Notebook on a designed minibinder for a Streptomyces pyridoxamine 5'-phosphate oxidase family protein

The target is a pyridoxamine 5'-phosphate oxidase family protein from Streptomyces, possibly one domain of it. The binder is a 93-residue helical minibinder. Nothing described here has been made or tested in a laboratory: structures and outcomes alike are computed, and every binding effect is a prediction.

Target sequence: MTHRLPPDLRRTVELDPDEALRLLSSVPLGRIVFPIDFPKWALPAVRPVNHILDDGDIIVCARNGAILTAPTEQADSQGVAVAYQADEIDHNTGLRWSVVATGHCHLVTNPEQVARYRAALRPQSDRGPDHVVRIQPDLVTGIRRAVSD

Starting design: SEEKKKEAEKKLEELEELFKENGKIYEKLKDDGNYGVFFKLQIDYALKHFDKLKKMAKDDDVDFEEGYEYAKTILLQAIISGKKMLKKIEKKQ

This is the structural model for those sequences.
């Protein structure tokens, strides 16, 4: 660590992946970040969604068009590349923690799984048909603010 | 006010320094398949917040401070994620 970095970076502690996933599961909402098909240089789409964890995978309900229109080059056998982010920010002290999972996502098609996940997720709003999406993390990272200086 | 404007400009400059650090990491990751893509998503997510902040600063938006905290958090998170990705690439070799 260098003295040239902002003070907040020096006061940031990296979390173990398991602790990061535990913190992710402790809040009901996060943001899914995914590429859009056109124009290719455009910034990614960001959608707030409810989530649950299932055996380390992140399960969300998403509207059909938002994620399924991701670029086809990235929608291969691995699925669509995404980042998923959740956090907790304290009004007085700023960041408490932030977690990002990066990996690929796929549509859940098994009817029994869809039914179970929809019941568990309780969709945030009635904006039309939701699809159940599974995000399979490749890398999970978390940071928290150090308790003391 | 002039003091408030100065504070916002200083915070935007701080975020630009964090973007520079992330840019150095991206140059090392950009040609590695999945990690290049994953890291770019994190950086572009942060850039989206930064673009909103510049507008908020011009408009004296009351939500500027909250937006600053989110952008800073994403940039700090990206640095940690990127360093971990670099270590994983080195271990593959």
């Amino acid at each position: 660590m260098t003295h040239r970095l902002p003070p907040d970076l020096r006061r940031t502690v990296e979390l173990d992946p398991d602790e990061a996933l535990r913190l992710l599961s402790s809040v009901p909402l996060g943001r899914i970040v995914f590429p859009i098909d056109f124009p290719k240089w455009a910034l990614p789409a960001v959608r707030p969604v409810n989530h649950i964890l299932d055996d380390g995978d992140i399960i969300v309900c998403a509207r059909n068009g938002a994620i399924l229109t991701a670029p086809t080059e990235q929608a291969d056998s691995q699925g669509v590349a995404v980042a998923y982010q959740a956090d907790e920010i304290d009004h007085n002290t700023g960041l408490r923690w932030s977690v990002v999972a990066t990996g690929h996502c796929h549509l859940v098609t098994n009817p029994e799984q869809v039914a179970r996940y929809r019941a568990a997720l309780r969709p945030q709003s009635d904006r039309g048909p939701d699809h159940v999406v599974r995000i399979q993390p490749d890398l999970v990272t978390g940071i928290r603010r150090a308790v003391s200086d | 006010s002039e003091e408030k404007k100065k504070e916002a400009e200083k915070k935007l400059e701080e975020l630009e320094e964090l973007f520079k650090e992330n840019g150095k990491i991206y140059e090392k990751l950009k040609d590695d398949g999945n990690y290049g893509v994953f890291f770019k998503l994190q950086i572009d997510y942060a850039l989206k917040h930064f673009d909103k902040l510049k507008k908020m600063a011009k408009d004296d938006d009351v939500d500027f401070e909250e937006g600053y905290e989110y952008a800073k958090t994403i940039l700090l998170q990206a640095i940690i994620s990127g360093k971990k990705m670099l270590k994983k690439i080195e271990k593959k070799q």

In the modelled complex, helices 2 and 3 of the binder supply most of the interface. On helix 2, Phe38 and Leu41 rest against nonpolar target residues, including Ala81, and Tyr45 lies against the target's Val33 and Val46 with a hydrogen bond to Gln85. On helix 3, Gln77 bonds to the target's Ser98, and Lys84 forms a salt bridge with its Glu14. Helix 1 contributes little: Leu18 meets the target's Pro6, while Glu14 of the binder sits near Asp8, a like charge. This design is the first reference, and each variant is compared with the reference of its moment.

The first variant carries N34V + F38H, both on helix 2. Asn34 only grazes the target's Gln78 and His104, whereas Phe38 lies against Ala81, Thr102, Gly103, His104 and Asp138. The variant ranks far worse, and the reference stays. The model finds no placement it trusts, so there are no new contacts to read. Histidine is more polar than phenylalanine and may suit this partly greasy patch poorly, but the two mutations are not separated.

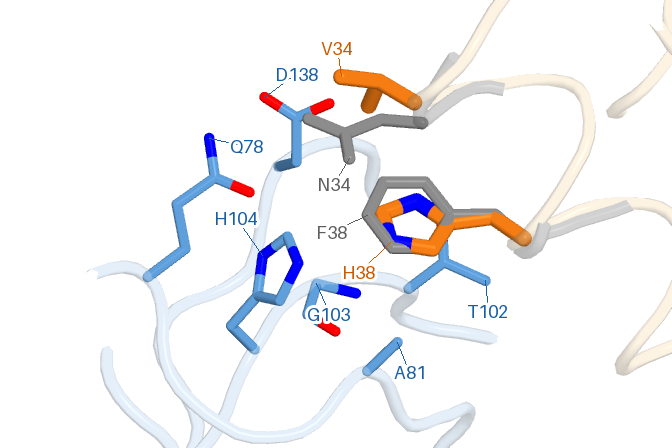
Close-up of F38H and N34V laid onto the earlier design's pose, with old side chains gray, new ones orange and target residues blue, among them Ala81, Thr102, His104 and Asp138. In every panel, a dashed line is a polar contact in that particular model; the description keeps to bonds found in a majority of the models.

F38M + K48M comes next. Phe38 has the contacts just described; Lys48, also on helix 2, lies along the target's Leu43 and hydrogen-bonds to the backbone of Pro44. Predicted binding is stronger, and this variant becomes the reference. Met38 keeps Thr102, Gly103 and Asp138 but gives up Ala81 and His104. Met48 covers Leu43, Pro44 and Val46, and Asn34 gains a hydrogen bond to His104. A plausible reason is that an uncharged, flexible side chain suits the nonpolar surface near position 48 better than lysine, though the pair was only tried together.

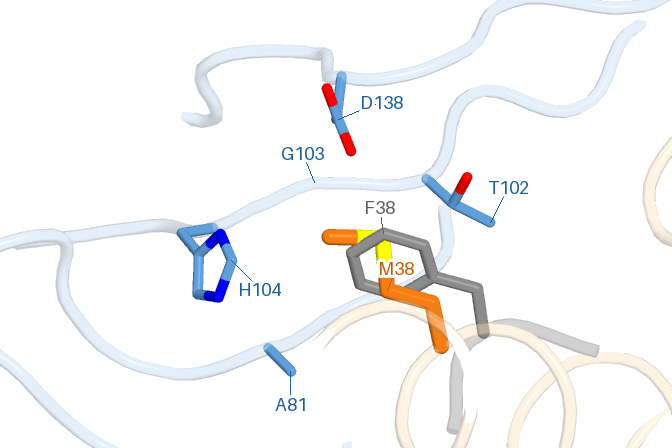
Close-up of F38M with the target's Ala81, Thr102, Gly103, His104 and Asp138.

Y35R + E69Q + Y70G alters helices 2 and 3. In the reference, Tyr35 touches and hydrogen-bonds to the target's Asp138, Glu69 sits near the like-charged Asp8, and Tyr70 hydrogen-bonds to Gln85 and Asp87 while resting on Asp87 and Leu95. The result ranks far worse, so the reference is unchanged. Again no dependable pose emerges. Glycine removes the whole Tyr70 side chain and tends to loosen a helix, which may contribute, but three mutations at once leave the cause open.

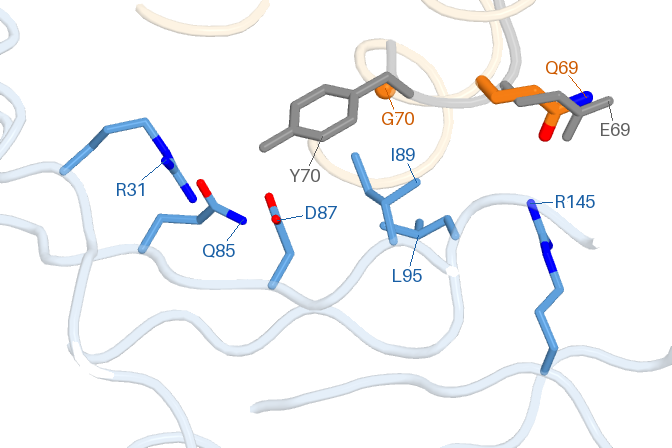
Close-up of Y70G and E69Q laid onto the earlier design's pose, with target residues including Gln85, Asp87, Leu95 and Arg145.

With G33H + D44I, the changes return to helix 2. Gly33 just reaches the target's Gln74, and Asp44 lies against Leu43 and Pro44. This variant ranks worse and is not carried forward. His33 finds no lasting partner, and Ile44 keeps only Pro44. Nearby, Met48 loses Leu43 and Pro44, and Gln42 loses Thr102. Swapping a charge for a greasy side chain beside Leu43 and Pro44 might have been expected to help; the contacts do not settle why it doesn't.

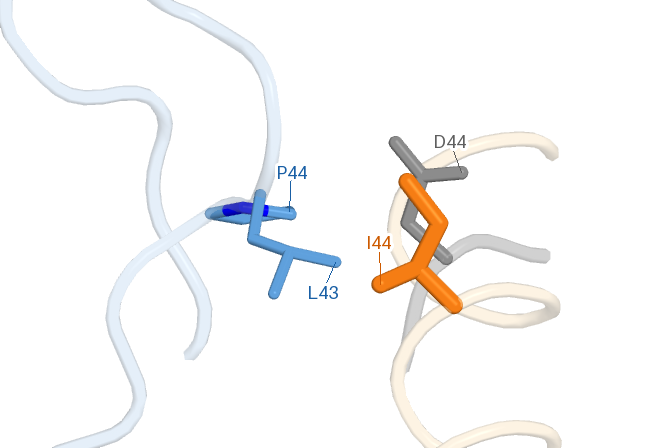
Close-up of D44I with the target's Leu43 and Pro44.

E66K + Y70F + Q77M places three mutations on helix 3. Glu66 has no stable contact. Tyr70 has its hydrogen bonds to the target's Gln85 and Asp87, and Gln77 bonds to Ser98 and its backbone while touching Ser98 and Ile143. The variant ranks about level with the reference, which stays. Phe70 now rests only on Gln85, but Met77 spreads over Ser98, Val99, Val100, Thr141, Gly142 and Ile143. The nonpolar gain at 77 may offset the lost polar contacts at 70.

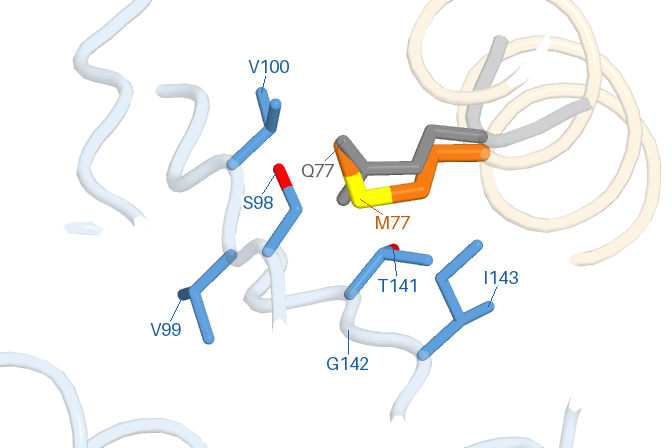
Close-up of Q77M with the target's Ser98, Val99, Val100, Thr141, Gly142 and Ile143.

Q42E + D44A changes two helix 2 positions. Gln42 lies on the target's Val100 and Thr102, Asp44 on Leu43 and Pro44. Predicted binding is essentially unchanged, and the reference stands. Glu42 retains Val100 alone, and Ala44 retains Pro44 alone. Met48 again loses Leu43 and Pro44, while Gln77 picks up Val99, Val100 and a hydrogen bond to the backbone of Thr141. These gains and losses may roughly cancel.

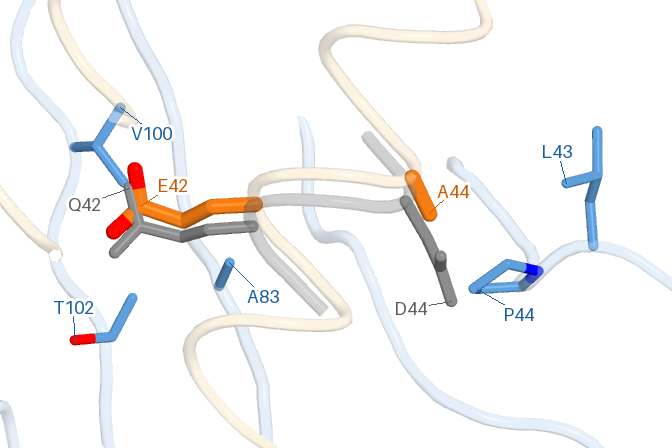
Close-up of Q42E and D44A with target residues including Leu43, Pro44, Val100 and Thr102.

Q42L + I74L + Q77M spans helices 2 and 3. Gln42 touches the target's Val100 and Thr102, Ile74 touches Gln85, and Gln77 has its Ser98 hydrogen bonds plus contact with Ile143. The variant ranks better and becomes the new reference. Leu42 and Leu74 hold the same partners as their predecessors, and Met77 again covers the stretch from Ser98 to Val100 together with Thr141, Gly142 and Ile143. Less polar side chains probably suit the valines and isoleucine here, but Q77M in other company gave no gain, so no single mutation earns the credit.

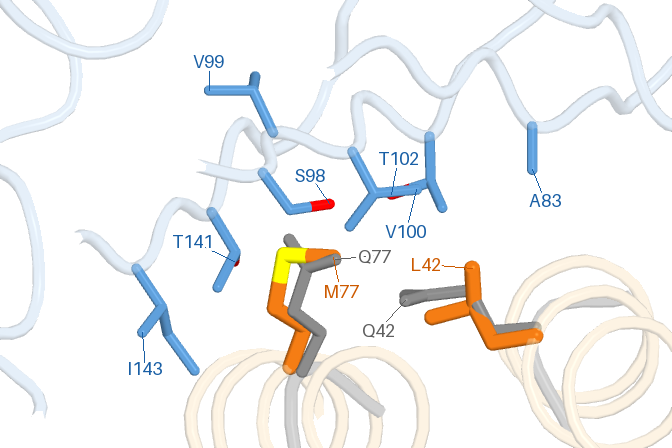
Close-up of Q77M and Q42L with target residues including Ser98, Val99, Val100, Thr102 and Ile143.

Y45M + E69F is tried on this updated reference. Tyr45, on helix 2, lies against the target's Val33, Val46 and Gln85 and hydrogen-bonds to Gln85. Glu69, on helix 3, touches Leu95 and forms a salt bridge with Arg145. The variant ranks far worse and is dropped, with no pose firm enough to interpret. Methionine cannot replace tyrosine's hydroxyl or ring, and phenylalanine cannot replace glutamate's charge; which loss matters more is unresolved.

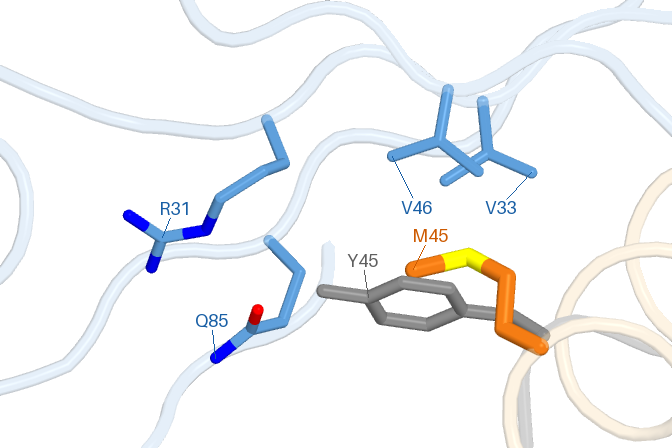
Close-up of Y45M laid onto the earlier design's pose, with the target's Arg31, Val33, Val46 and Gln85.

D44E + E65P + Y70P combines one helix 2 mutation with two on helix 3. Asp44 touches the target's Leu43 and Pro44, Glu65 touches nothing steadily, and Tyr70 bonds to Gln85 and Asp87 while resting on Asp87 and Ile89. Predicted binding is far weaker, and the reference is kept. Glu44 holds on to Pro44, but Pro70 has no lasting contact and Glu69 loses its salt bridge with Arg145. Proline disfavors helical structure, so two of them in helix 3 are the likeliest problem.

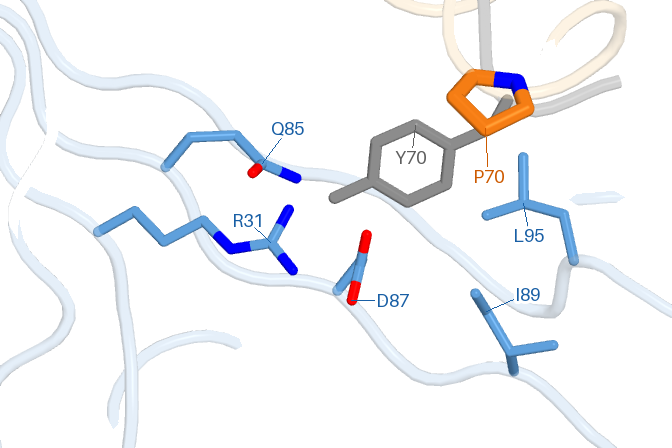
Close-up of Y70P with the target's Arg31, Gln85, Asp87, Ile89 and Leu95.

N34T + I80Q follows. Asn34 hydrogen-bonds to the target's Gln78 and His104 from helix 2, and Ile80, on helix 3, touches Glu14, Thr141 and Ile143. The variant comes out about even, leaving the reference in place. Thr34 only brushes His104, yet Gln80 keeps all three of isoleucine's partners. Those neighbors are mixed in polarity, which may be why a polar side chain is accepted at 80.

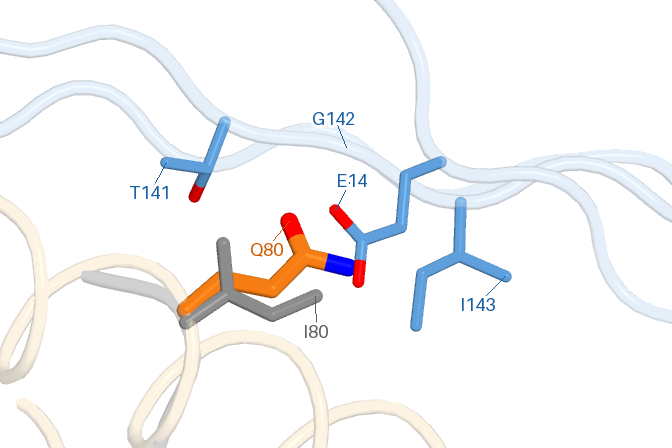
Close-up of I80Q with the target's Glu14, Thr141, Gly142 and Ile143.

For L41H + E66Q, the contact at stake is Leu41 on helix 2, set among the target's Val33, Phe34, Pro35, Pro44 and Val82. Glu66, on helix 3, has no steady contact. The variant ranks far worse, and the reference does not move. No convincing pose is found. A polar histidine in a strongly nonpolar pocket is the probable cause, since Glu66 touches nothing and E66K sat in a variant that held level.

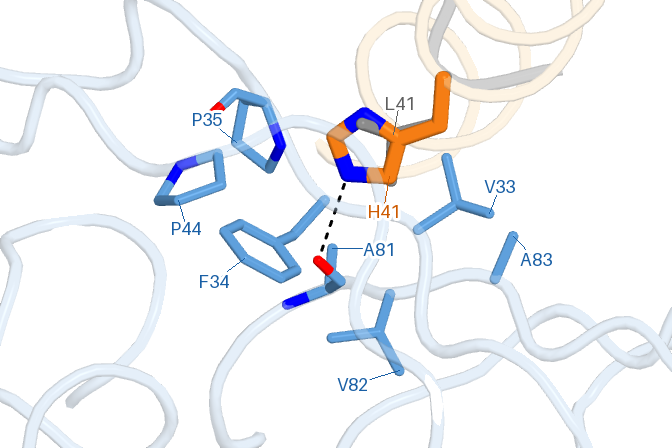
Close-up of L41H with target residues including Val33, Phe34, Pro35, Pro44 and Val82.

I80V + S81T makes two small changes on helix 3. Ile80 touches the target's Glu14, Thr141 and Ile143, and Ser81 hydrogen-bonds to Thr141. There is no real difference in rank, and the reference holds. Val80 loses Ile143, while Thr81 preserves the hydrogen bond. Elsewhere Leu42 loses Val100, Lys88 loses its bond to the backbone of Asp138, and Met38 gains Ala81. Both replacements stay close in character to the originals, which fits the small effect.

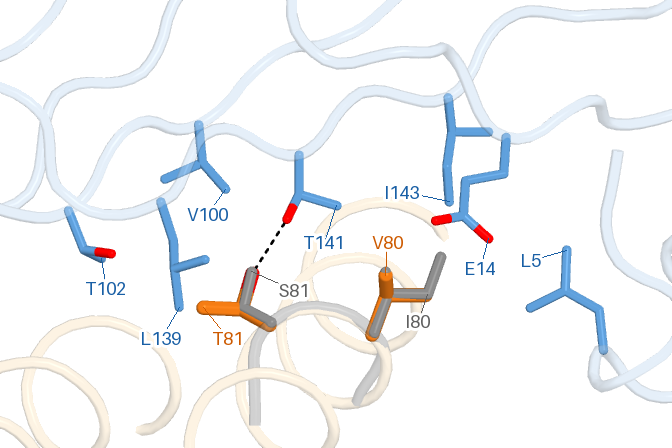
Close-up of I80V and S81T with target residues including Glu14, Leu139, Thr141 and Ile143.

K11V + E65F changes Lys11 on helix 1 and Glu65 on helix 3, neither of which has a steady target contact. The variant ranks about the same, and the reference stays. Val11 and Phe65 make no lasting contact either, so little change is unsurprising.

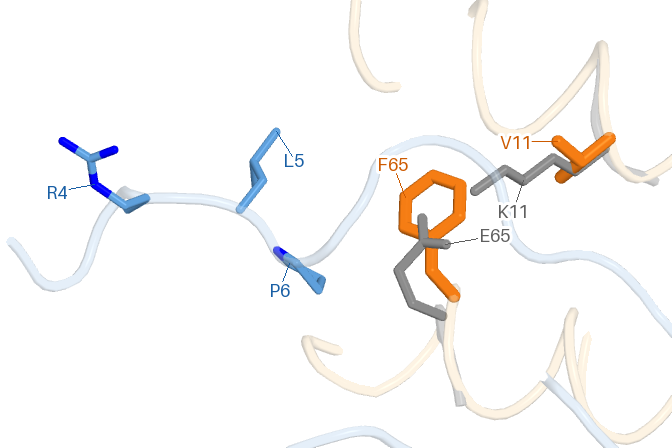
Close-up of E65F and K11V with the target's Arg4, Leu5 and Pro6.

L47N + Y68F pairs Leu47 of helix 2, which just grazes the target's Leu43, with Tyr68 of helix 3, which touches nothing steadily. Predicted binding is on a par with the reference, which is retained. Asn47 loses the slight contact and Phe68 gains none. Asn34 drops its hydrogen bonds to Gln78 and His104, while Val37, Lys40 and Leu41 reach the target's Trp41. The mutated positions matter little in the model, probably because they sit at the margin.

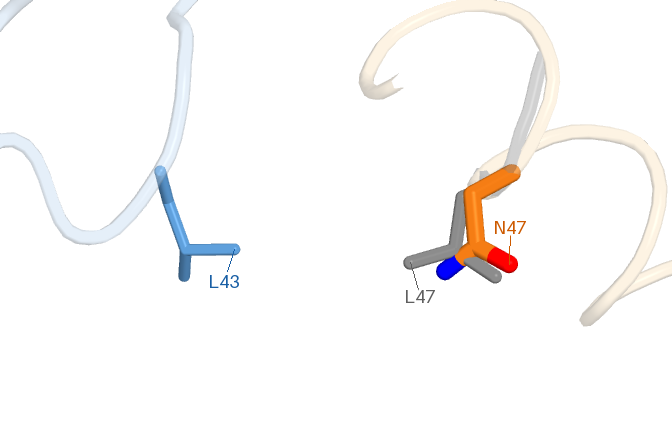
Close-up of L47N with the target's Leu43.

E7Q + E69M involves Glu7 on helix 1, without a steady contact, and Glu69 on helix 3, with its Leu95 contact and Arg145 salt bridge. The rank barely shifts, and the reference remains. Gln7 and Met69 both lack stable partners, and Asn34 loses its bond to Gln78. The salt bridge therefore appears dispensable in the prediction, perhaps because it lies at the interface edge.

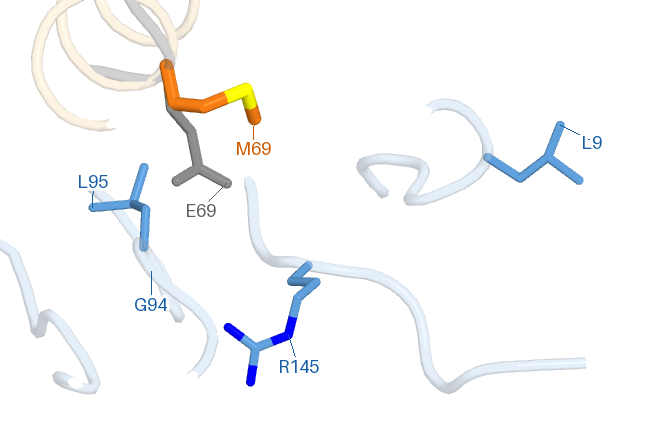
Close-up of E69M with the target's Leu9, Gly94, Leu95 and Arg145.

N34T + Y70H revisits both helices. Asn34 bonds to the target's Gln78 and His104, and Tyr70 bonds to Gln85 and Asp87 while resting on Asp87 and Ile89. The variant ranks about the same and does not replace the reference. Thr34 keeps the Gln78 hydrogen bond, and His70 keeps only Ile89. Histidine is still aromatic, which may be enough at this position.

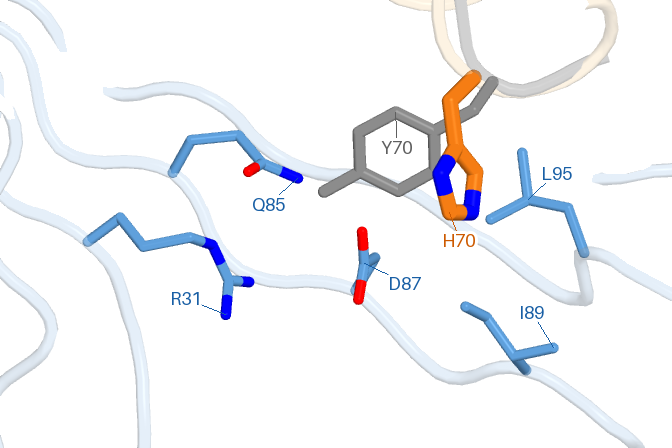
Close-up of Y70H with the target's Arg31, Gln85, Asp87, Ile89 and Leu95.

The best design overall is therefore the reference set by Q42L + I74L + Q77M, on top of F38M + K48M. It ranks far better than the starting design, and its modelled interface is confident.

Final design: SEEKKKEAEKKLEELEELFKENGKIYEKLKDDGNYGVMFKLLIDYALMHFDKLKKMAKDDDVDFEEGYEYAKTLLLMAIISGKKMLKKIEKKQ

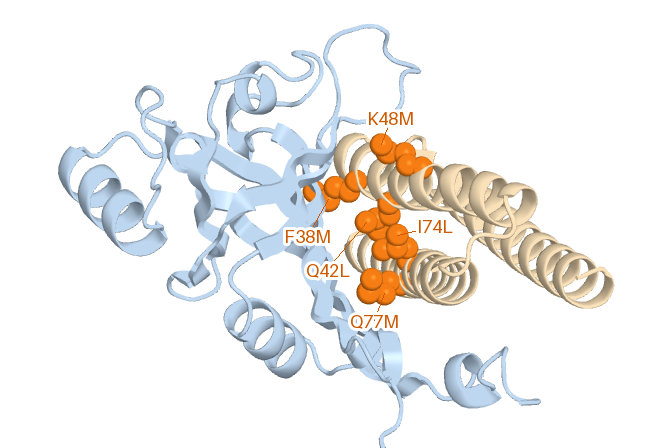
The whole final complex, target pale blue and binder pale orange, with the side chains that differ from the start shown as orange spheres.

What the predictions favor is a two-helix face that is greasy in the middle, with selected polar contacts around it. On helix 2, position 41 wants a nonpolar side chain such as leucine against Val33, Phe34, Pro35, Pro44 and Val82. Methionine at 38 and 48 and leucine at 42 belong to the improved designs, though always in combination, and glutamate at 42 was tolerated. Tyrosine at 45 is worth keeping, with the caution that its replacement was tested alongside another. On helix 3, methionine at 77 reaches widely over Ser98 to Val100 and Thr141 to Ile143, but helped only in one of its two combinations. Position 70 accepts tyrosine, phenylalanine or histidine, while glycine and proline there appear only in variants that fell far behind. Position 80 takes isoleucine, valine or glutamine, and 81 takes serine or threonine. Threonine can stand in for Asn34, and the Glu69 salt bridge seems optional. Lys84, facing Glu14, and Lys88, facing Asp138, have sensible charge pairing but were never varied. The main things to avoid are histidine in the nonpolar pocket at 41, probably histidine at 38, and helix-breaking residues in helix 3.